The binder, a nanobody, covers a patch of the head-tail adaptor protein where strands bearing aromatic, aliphatic and basic side chains lie between an acidic loop and the end of the chain. All structures here are computed, so read every effect on binding as a prediction rather than a measurement.

Target sequence: MLGTETVVVAGDFVRDEDGKVTQSAGIGPVAGCQVQPLTSQELVERGRSATDDAVRVLLPITDGITRDSLLVVRGVTYQIDGNPQPYVDPDDPELSGYDIEATRREG

Starting nanobody: QVQLVESGGGLVQSGDSLRLSCTASGRSISGLLMGWYRQAPGKRRELVADIEADGTTYYADSVKGRFTISRDNTKDTVYLQMNSLKPEDTAVYYCNAIDYARVEEYWGKGTQVTVSS

The two are predicted to dock like this:
């Protein structure tokens, strides 16, 4: 268990070629997550404003998570930065999971 | 939490007009995609029209030129003006709201529209 937070992994709303807005498949709530704000130094290193709302989310191994998934943390929606890649903790397999950076979606 | 309440449905004759209203409570609609869907018995729910927060509208081909969607953000209300109604327009009409920022979708409980020939 990486932490004590539940993060909802959601699908996005997209308008299809027929003009209809549909939600892509989501995964739903994922327990055992940890959420860490990115520091001002980390944001500046990425060419971002030091005031941007971005997080690092540690999630357990979760089938179906992709770069197009959204992470909802305490009601705030974050877009994943880059491609989620799983890792395995060599010393404690129960700490295996995803280390995902995400930026708050502007409304 | 958003609650949507439809009104304005009823029984009318072919060629008549009706205006549906959907009033939101719980929060403002000003940032939401608002829409109308309909479902006839034995059929899938289908989009009728929607209207983006910026006023951009989208209509199903079957209703273009007959139906008009509009929004009044000061009253948290979206409208569907239905002109030249046909028996195939008979359905339960549902109000829908999508909050892109929160990735949330809300539905009303629907209002029946019946068009007799």

Residues are numbered sequentially along each chain, not by an antibody scheme. Each trial modifies the baseline, meaning the best design so far.

## Trial 1: Y100T

The binder's Y100, in CDR3, rests on target F13 and hydrogen-bonds through its backbone to target R105. Here's the predicted takeaway for Y100T: binding deteriorates. The variant has no reliable placement on the target and is dropped. Threonine is probably too short to cover F13 as the ring does.

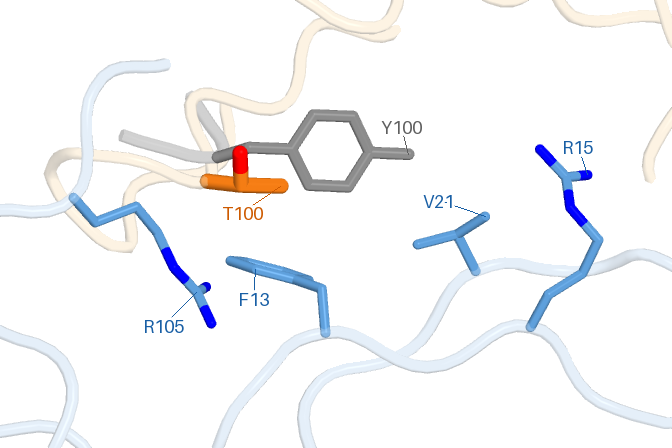
Y100T near target F13, R15, V21 and R105, with the old side chain gray, the new one orange and target residues blue. In every panel, a dashed line is a polar contact in that particular model; the text goes by what most predictions agree on, which may be fewer bonds.

## Trial 2: D50R+Y100F

The binder's D50, in CDR2, forms a salt bridge with target R15, while Y100 lies on target F13. The D50R+Y100F variant should bind less tightly than the baseline, which stays. Its position on the target is uncertain. An arginine facing R15 could be repelled, but that effect cannot be separated from losing the tyrosine hydroxyl.

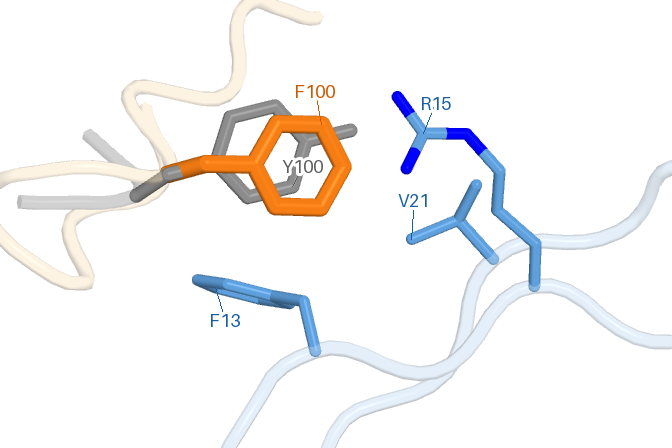
Y100F with target F13, R15 and V21.

## Trial 3: E105S

The binder's E105, in CDR3, leans against target F13. The model says E105S leaves the interface about as strong as before, and the baseline is unchanged. Serine only grazes F13, suggesting that the glutamate's contact and charge contribute little.

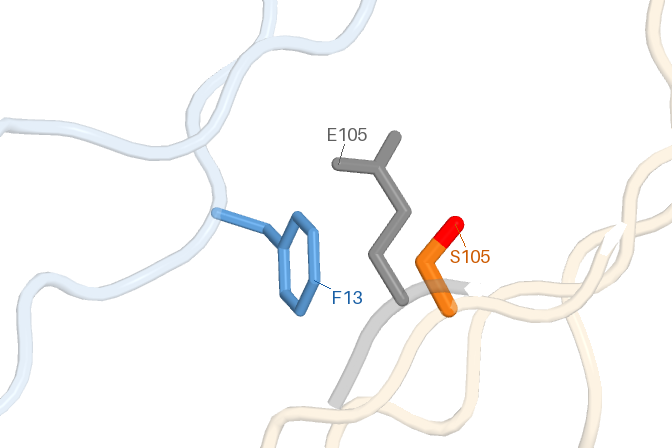
E105S beside target F13.

## Trial 4: I98E

The binder's I98, in CDR3, sits against target F13 and V21. The binder bearing I98E is predicted to engage the target far less tightly than the baseline does, and is discarded. No dependable binding mode emerges. A carboxylate between these nonpolar side chains would likely give up water without gaining a charged partner.

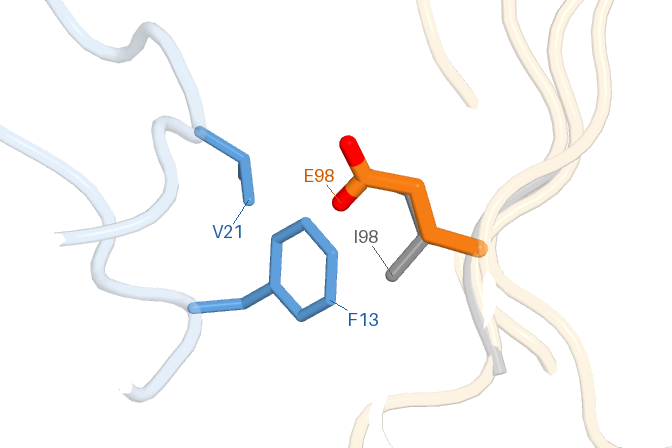
I98E, overlaid on the baseline's pose, with target F13 and V21.

## Trial 5: G31S+A101V

The binder's G31, in CDR1, has no steady target contact. Its A101, in CDR3, touches target G107 and makes a backbone hydrogen bond to target T77. Given G31S+A101V, the binder is predicted to bind better, and this becomes the baseline. V101 keeps both interactions and also reaches target R105 and E106, while S31 finds no steady partner. Fuller coverage of the target's tail is a plausible reason, though this trial isolates neither replacement.

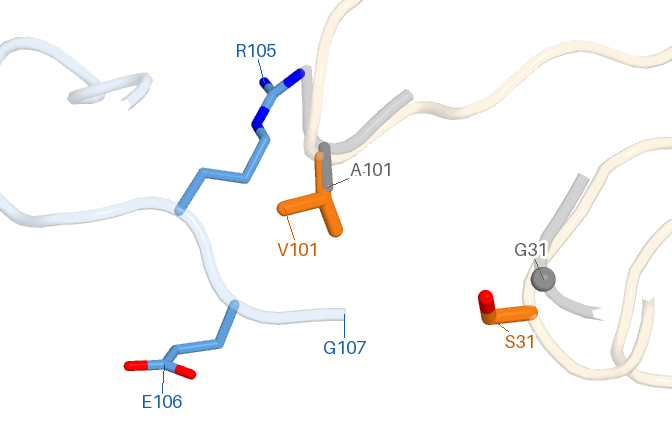
A101V and G31S with target R105, E106 and G107.

## Trial 6: D50N

The binder's D50 is salt-bridged to target R15, as is its neighbor E52. The predicted takeaway for D50N is that binding improves, so it is carried forward. N50 hydrogen-bonds to R15 and to the backbone of target G19. In the binder's framework, Y37 now meets target K20, and L47 lies against G19 and K20. Unlike aspartate, asparagine can donate hydrogen bonds as well as accept them, which may seat this stretch of the target better while E52 still balances the charge of R15.

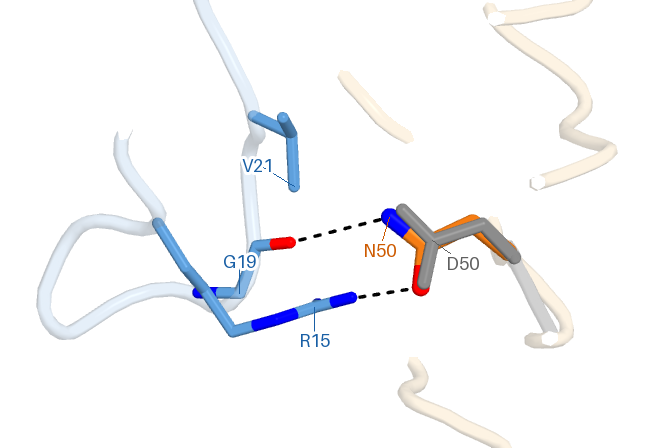
D50N with target R15, G19 and V21.

## Trial 7: Y58R+E105D

The binder's Y58, in CDR2, lies against target R15 and G19, and its E105 starts out against target F13. The Y58R+E105D variant should bind far less tightly than the baseline, and is rejected. The model cannot place it with confidence. Since binder position 105 tolerates serine, suspicion falls on trading a ring for a positive charge near R15, but either replacement could contribute.

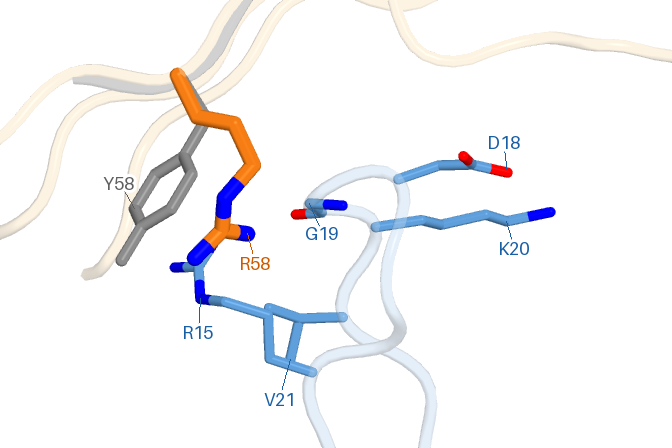
Y58R, overlaid on the baseline's pose, with target R15, D18, G19, K20 and V21.

## Trial 8: E52D

The binder's E52, in CDR2, forms a salt bridge with target R15. The model says E52D greatly weakens the interface, so glutamate stays. D52 keeps the bridge, but binder L33 shifts from target V21 to R15, and binder Y37 loses target K20. Reaching R15 with a side chain one carbon shorter may pull the surrounding interface out of register.

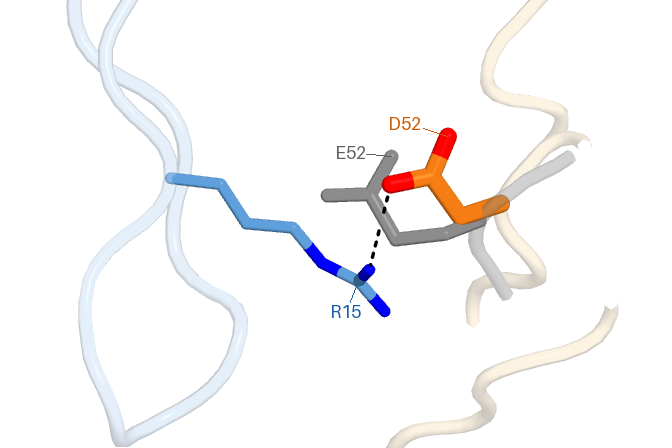
E52D beside target R15.

## Trial 9: Y100Q

The binder's Y100 combines a contact on target F13 with a backbone hydrogen bond to target R105. With Y100Q, the binder is expected to engage the target less tightly than the baseline does, and tyrosine is retained. Q100 preserves the backbone bond but loses F13. Together with the threonine result, this suggests that the ring's packing matters.

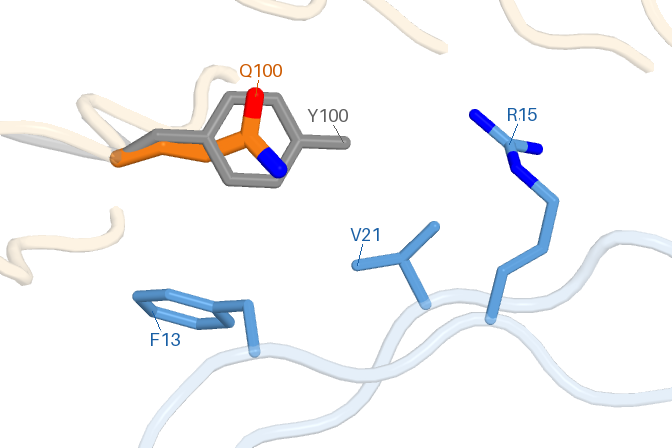
Y100Q with target F13, R15 and V21.

## Trial 10: V103L

The binder's V103, in CDR3, nestles among target F13, L70 and T77. Given V103L, the binder is predicted to bind better, making this the new baseline. L103 touches the same residues, while binder E105 comes away from F13. No new partner explains the gain, but the extra carbon may fill this largely nonpolar hollow more snugly.

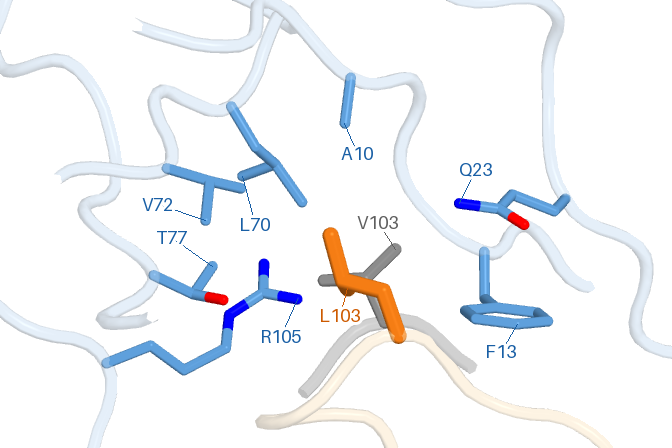
V103L with target A10, F13, Q23, L70, V72, T77 and R105.

## Trial 11: Y58K

In the current baseline, binder Y58 lies along target D18 and G19 and hydrogen-bonds to the D18 backbone. Here's the predicted takeaway for Y58K: binding deteriorates sharply, and the replacement is dropped. K58 touches only G19 and forms no salt bridge with the acidic loop. A flexible, charged chain seems a poor substitute for a broad ring here, consistent with the arginine variant.

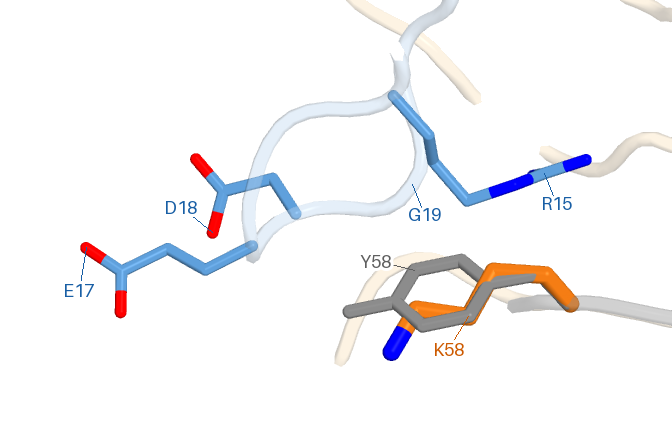
Y58K with target R15, E17, D18 and G19.

## Trial 12: S31G

The binder's S31 now just brushes target G107. The S31G variant should bind about as well as the baseline, which keeps its serine. Glycine makes no steady contact. Because the reversion changes so little, A101V probably accounts for the gain in trial 5.

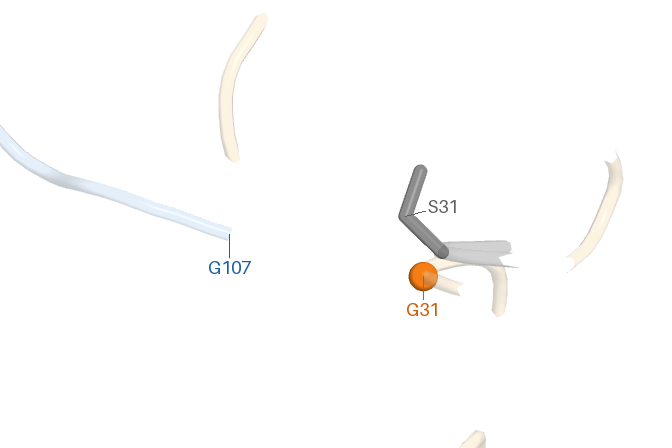
S31G near target G107.

## Trial 13: L103Y

The binder's L103 occupies the hollow lined by target F13, L70 and T77. The model says L103Y severely weakens the interface, so leucine stays. The variant settles into no convincing pose. A rigid ring with a polar tip is probably too bulky for the space.

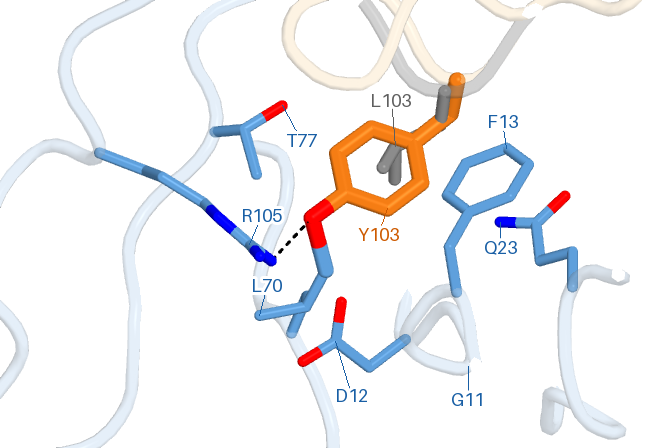
L103Y with target G11, D12, F13, Q23, L70, T77 and R105.

## Trial 14: Y58W

The binder's Y58 covers target D18 and G19, with a hydrogen bond to the D18 backbone. The binder bearing Y58W is predicted to engage the target about as tightly as the baseline does, and is not adopted. W58 gives up D18 and rests on target R15 and G19. Since tryptophan is tolerated and lysine is not, an aromatic face may matter more than that particular hydrogen bond.

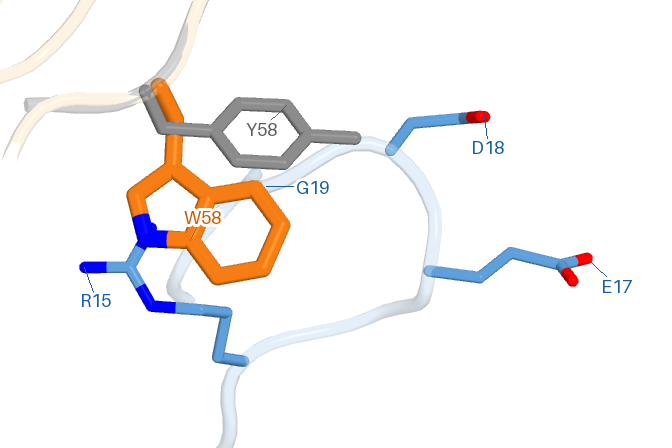
Y58W with target R15, E17, D18 and G19.

## Trial 15: I98T

The binder's I98 spans target F13 and V21. Given I98T, the binder is expected to bind much the same, and the baseline stands. T98 keeps F13, while binder Y100 takes over the contact with V21. Threonine is uncharged and branches near the backbone like isoleucine, which may explain why it is tolerated where glutamate is not.

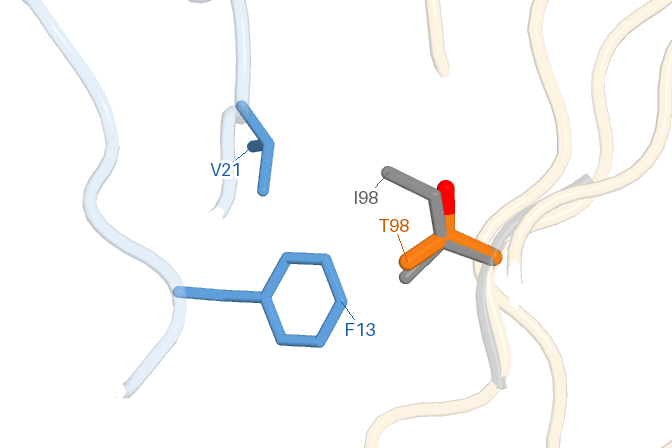
I98T with target F13 and V21.

## Trial 16: L33Y

The binder's L33, in CDR1, rests against target V21. The predicted takeaway for L33Y is that binding deteriorates greatly, so leucine remains. Y33 still touches V21, and the contacts alone do not explain the loss. The larger ring may crowd the space near target R15.

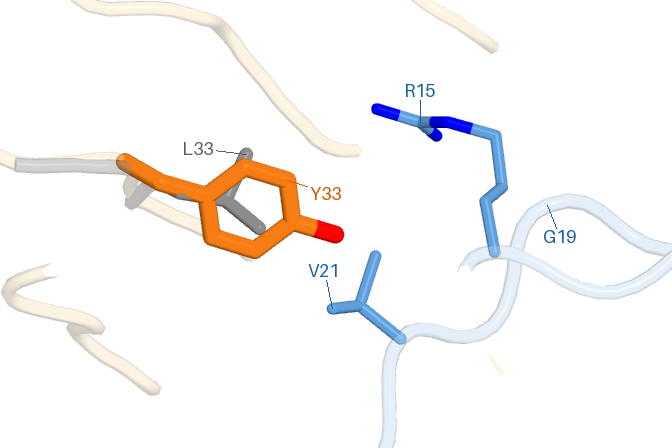
L33Y with target R15, G19 and V21.

## Trial 17: L103F

The binder's L103 contacts target F13, L70 and T77. The L103F variant should bind far less tightly than the baseline, and is discarded. F103 keeps L70 and T77 but leaves F13 for target A10 and Q23. Binder Y100 gains target V21 and loses its backbone bond to target R105. With both aromatics faring badly here, ring bulk that displaces CDR3 is a likelier cause than tyrosine's hydroxyl.

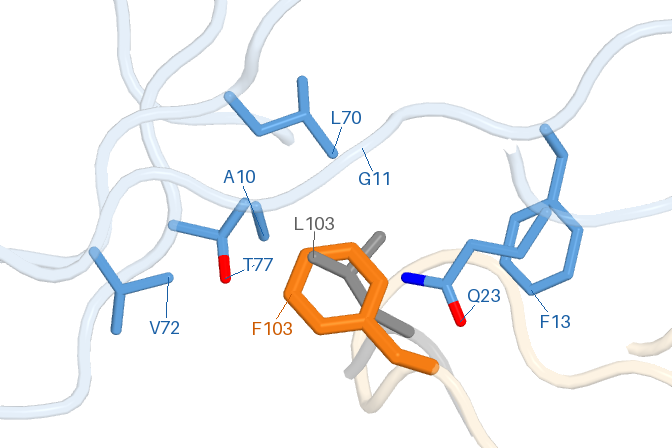
L103F with target A10, G11, F13, Q23, L70, V72 and T77.

## Trial 18: I98M+D99W

In CDR3, binder I98 lies against target F13 and V21, while binder D99 only skims F13. The model says I98M+D99W weakens the interface, and neither replacement is kept. M98 retains the isoleucine's partners, W99 merely brushes target F13 and G107, and binder Y100 picks up V21. These contacts do not account for the decline, which could stem from either replacement.

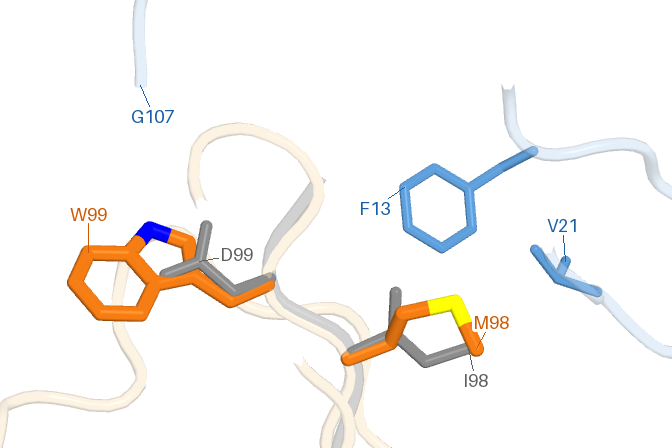
I98M and D99W with target F13, V21 and G107.

## Final design and target preferences

The best design overall is the baseline from trial 10, carrying G31S+D50N+A101V+V103L. It is predicted to bind far better than the starting nanobody, with a confidently modeled interface.

Final sequence: QVQLVESGGGLVQSGDSLRLSCTASGRSISSLLMGWYRQAPGKRRELVANIEADGTTYYADSVKGRFTISRDNTKDTVYLQMNSLKPEDTAVYYCNAIDYVRLEEYWGKGTQVTVSS

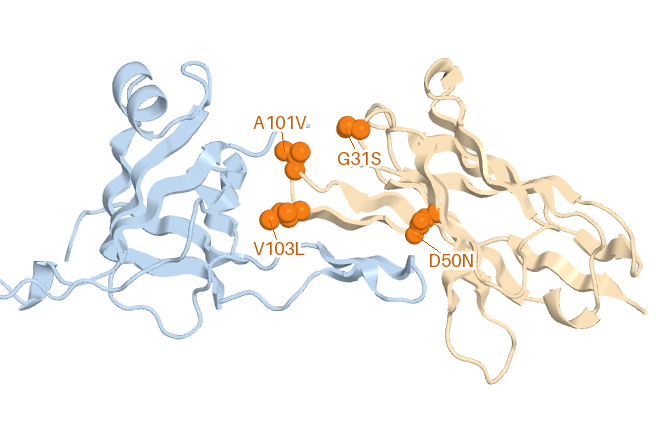
The final complex, with the target pale blue, the binder pale orange and side chains that differ from the start as orange spheres.

Around target F13 and V21, the predictions favor well-fitted, mostly nonpolar side chains. That means leucine at binder position 33, isoleucine or threonine at 98, and tyrosine at 100. Leucine suits 103, between target F13, L70 and T77, and valine appears to suit 101, against the target's tail. Backbone hydrogen bonds from binder 100 and 101 to target R105 and T77 accompany this packing.

Along target R15 to K20, the predictions favor glutamate at binder 52 for the salt bridge, neutral asparagine at 50 for hydrogen bonding, and tyrosine or tryptophan at 58. Framework Y37 and L47 complete this side of the interface. Binder positions 31 and 105 seem to matter little.

The predictions argue against aromatic rings at binder 103, tyrosine at 33, glutamate at 98, threonine or glutamine at 100, a shorter acid at 52, and lysine at 58. Arginine at 50 or 58 is also suspect, though each is tested only alongside another replacement.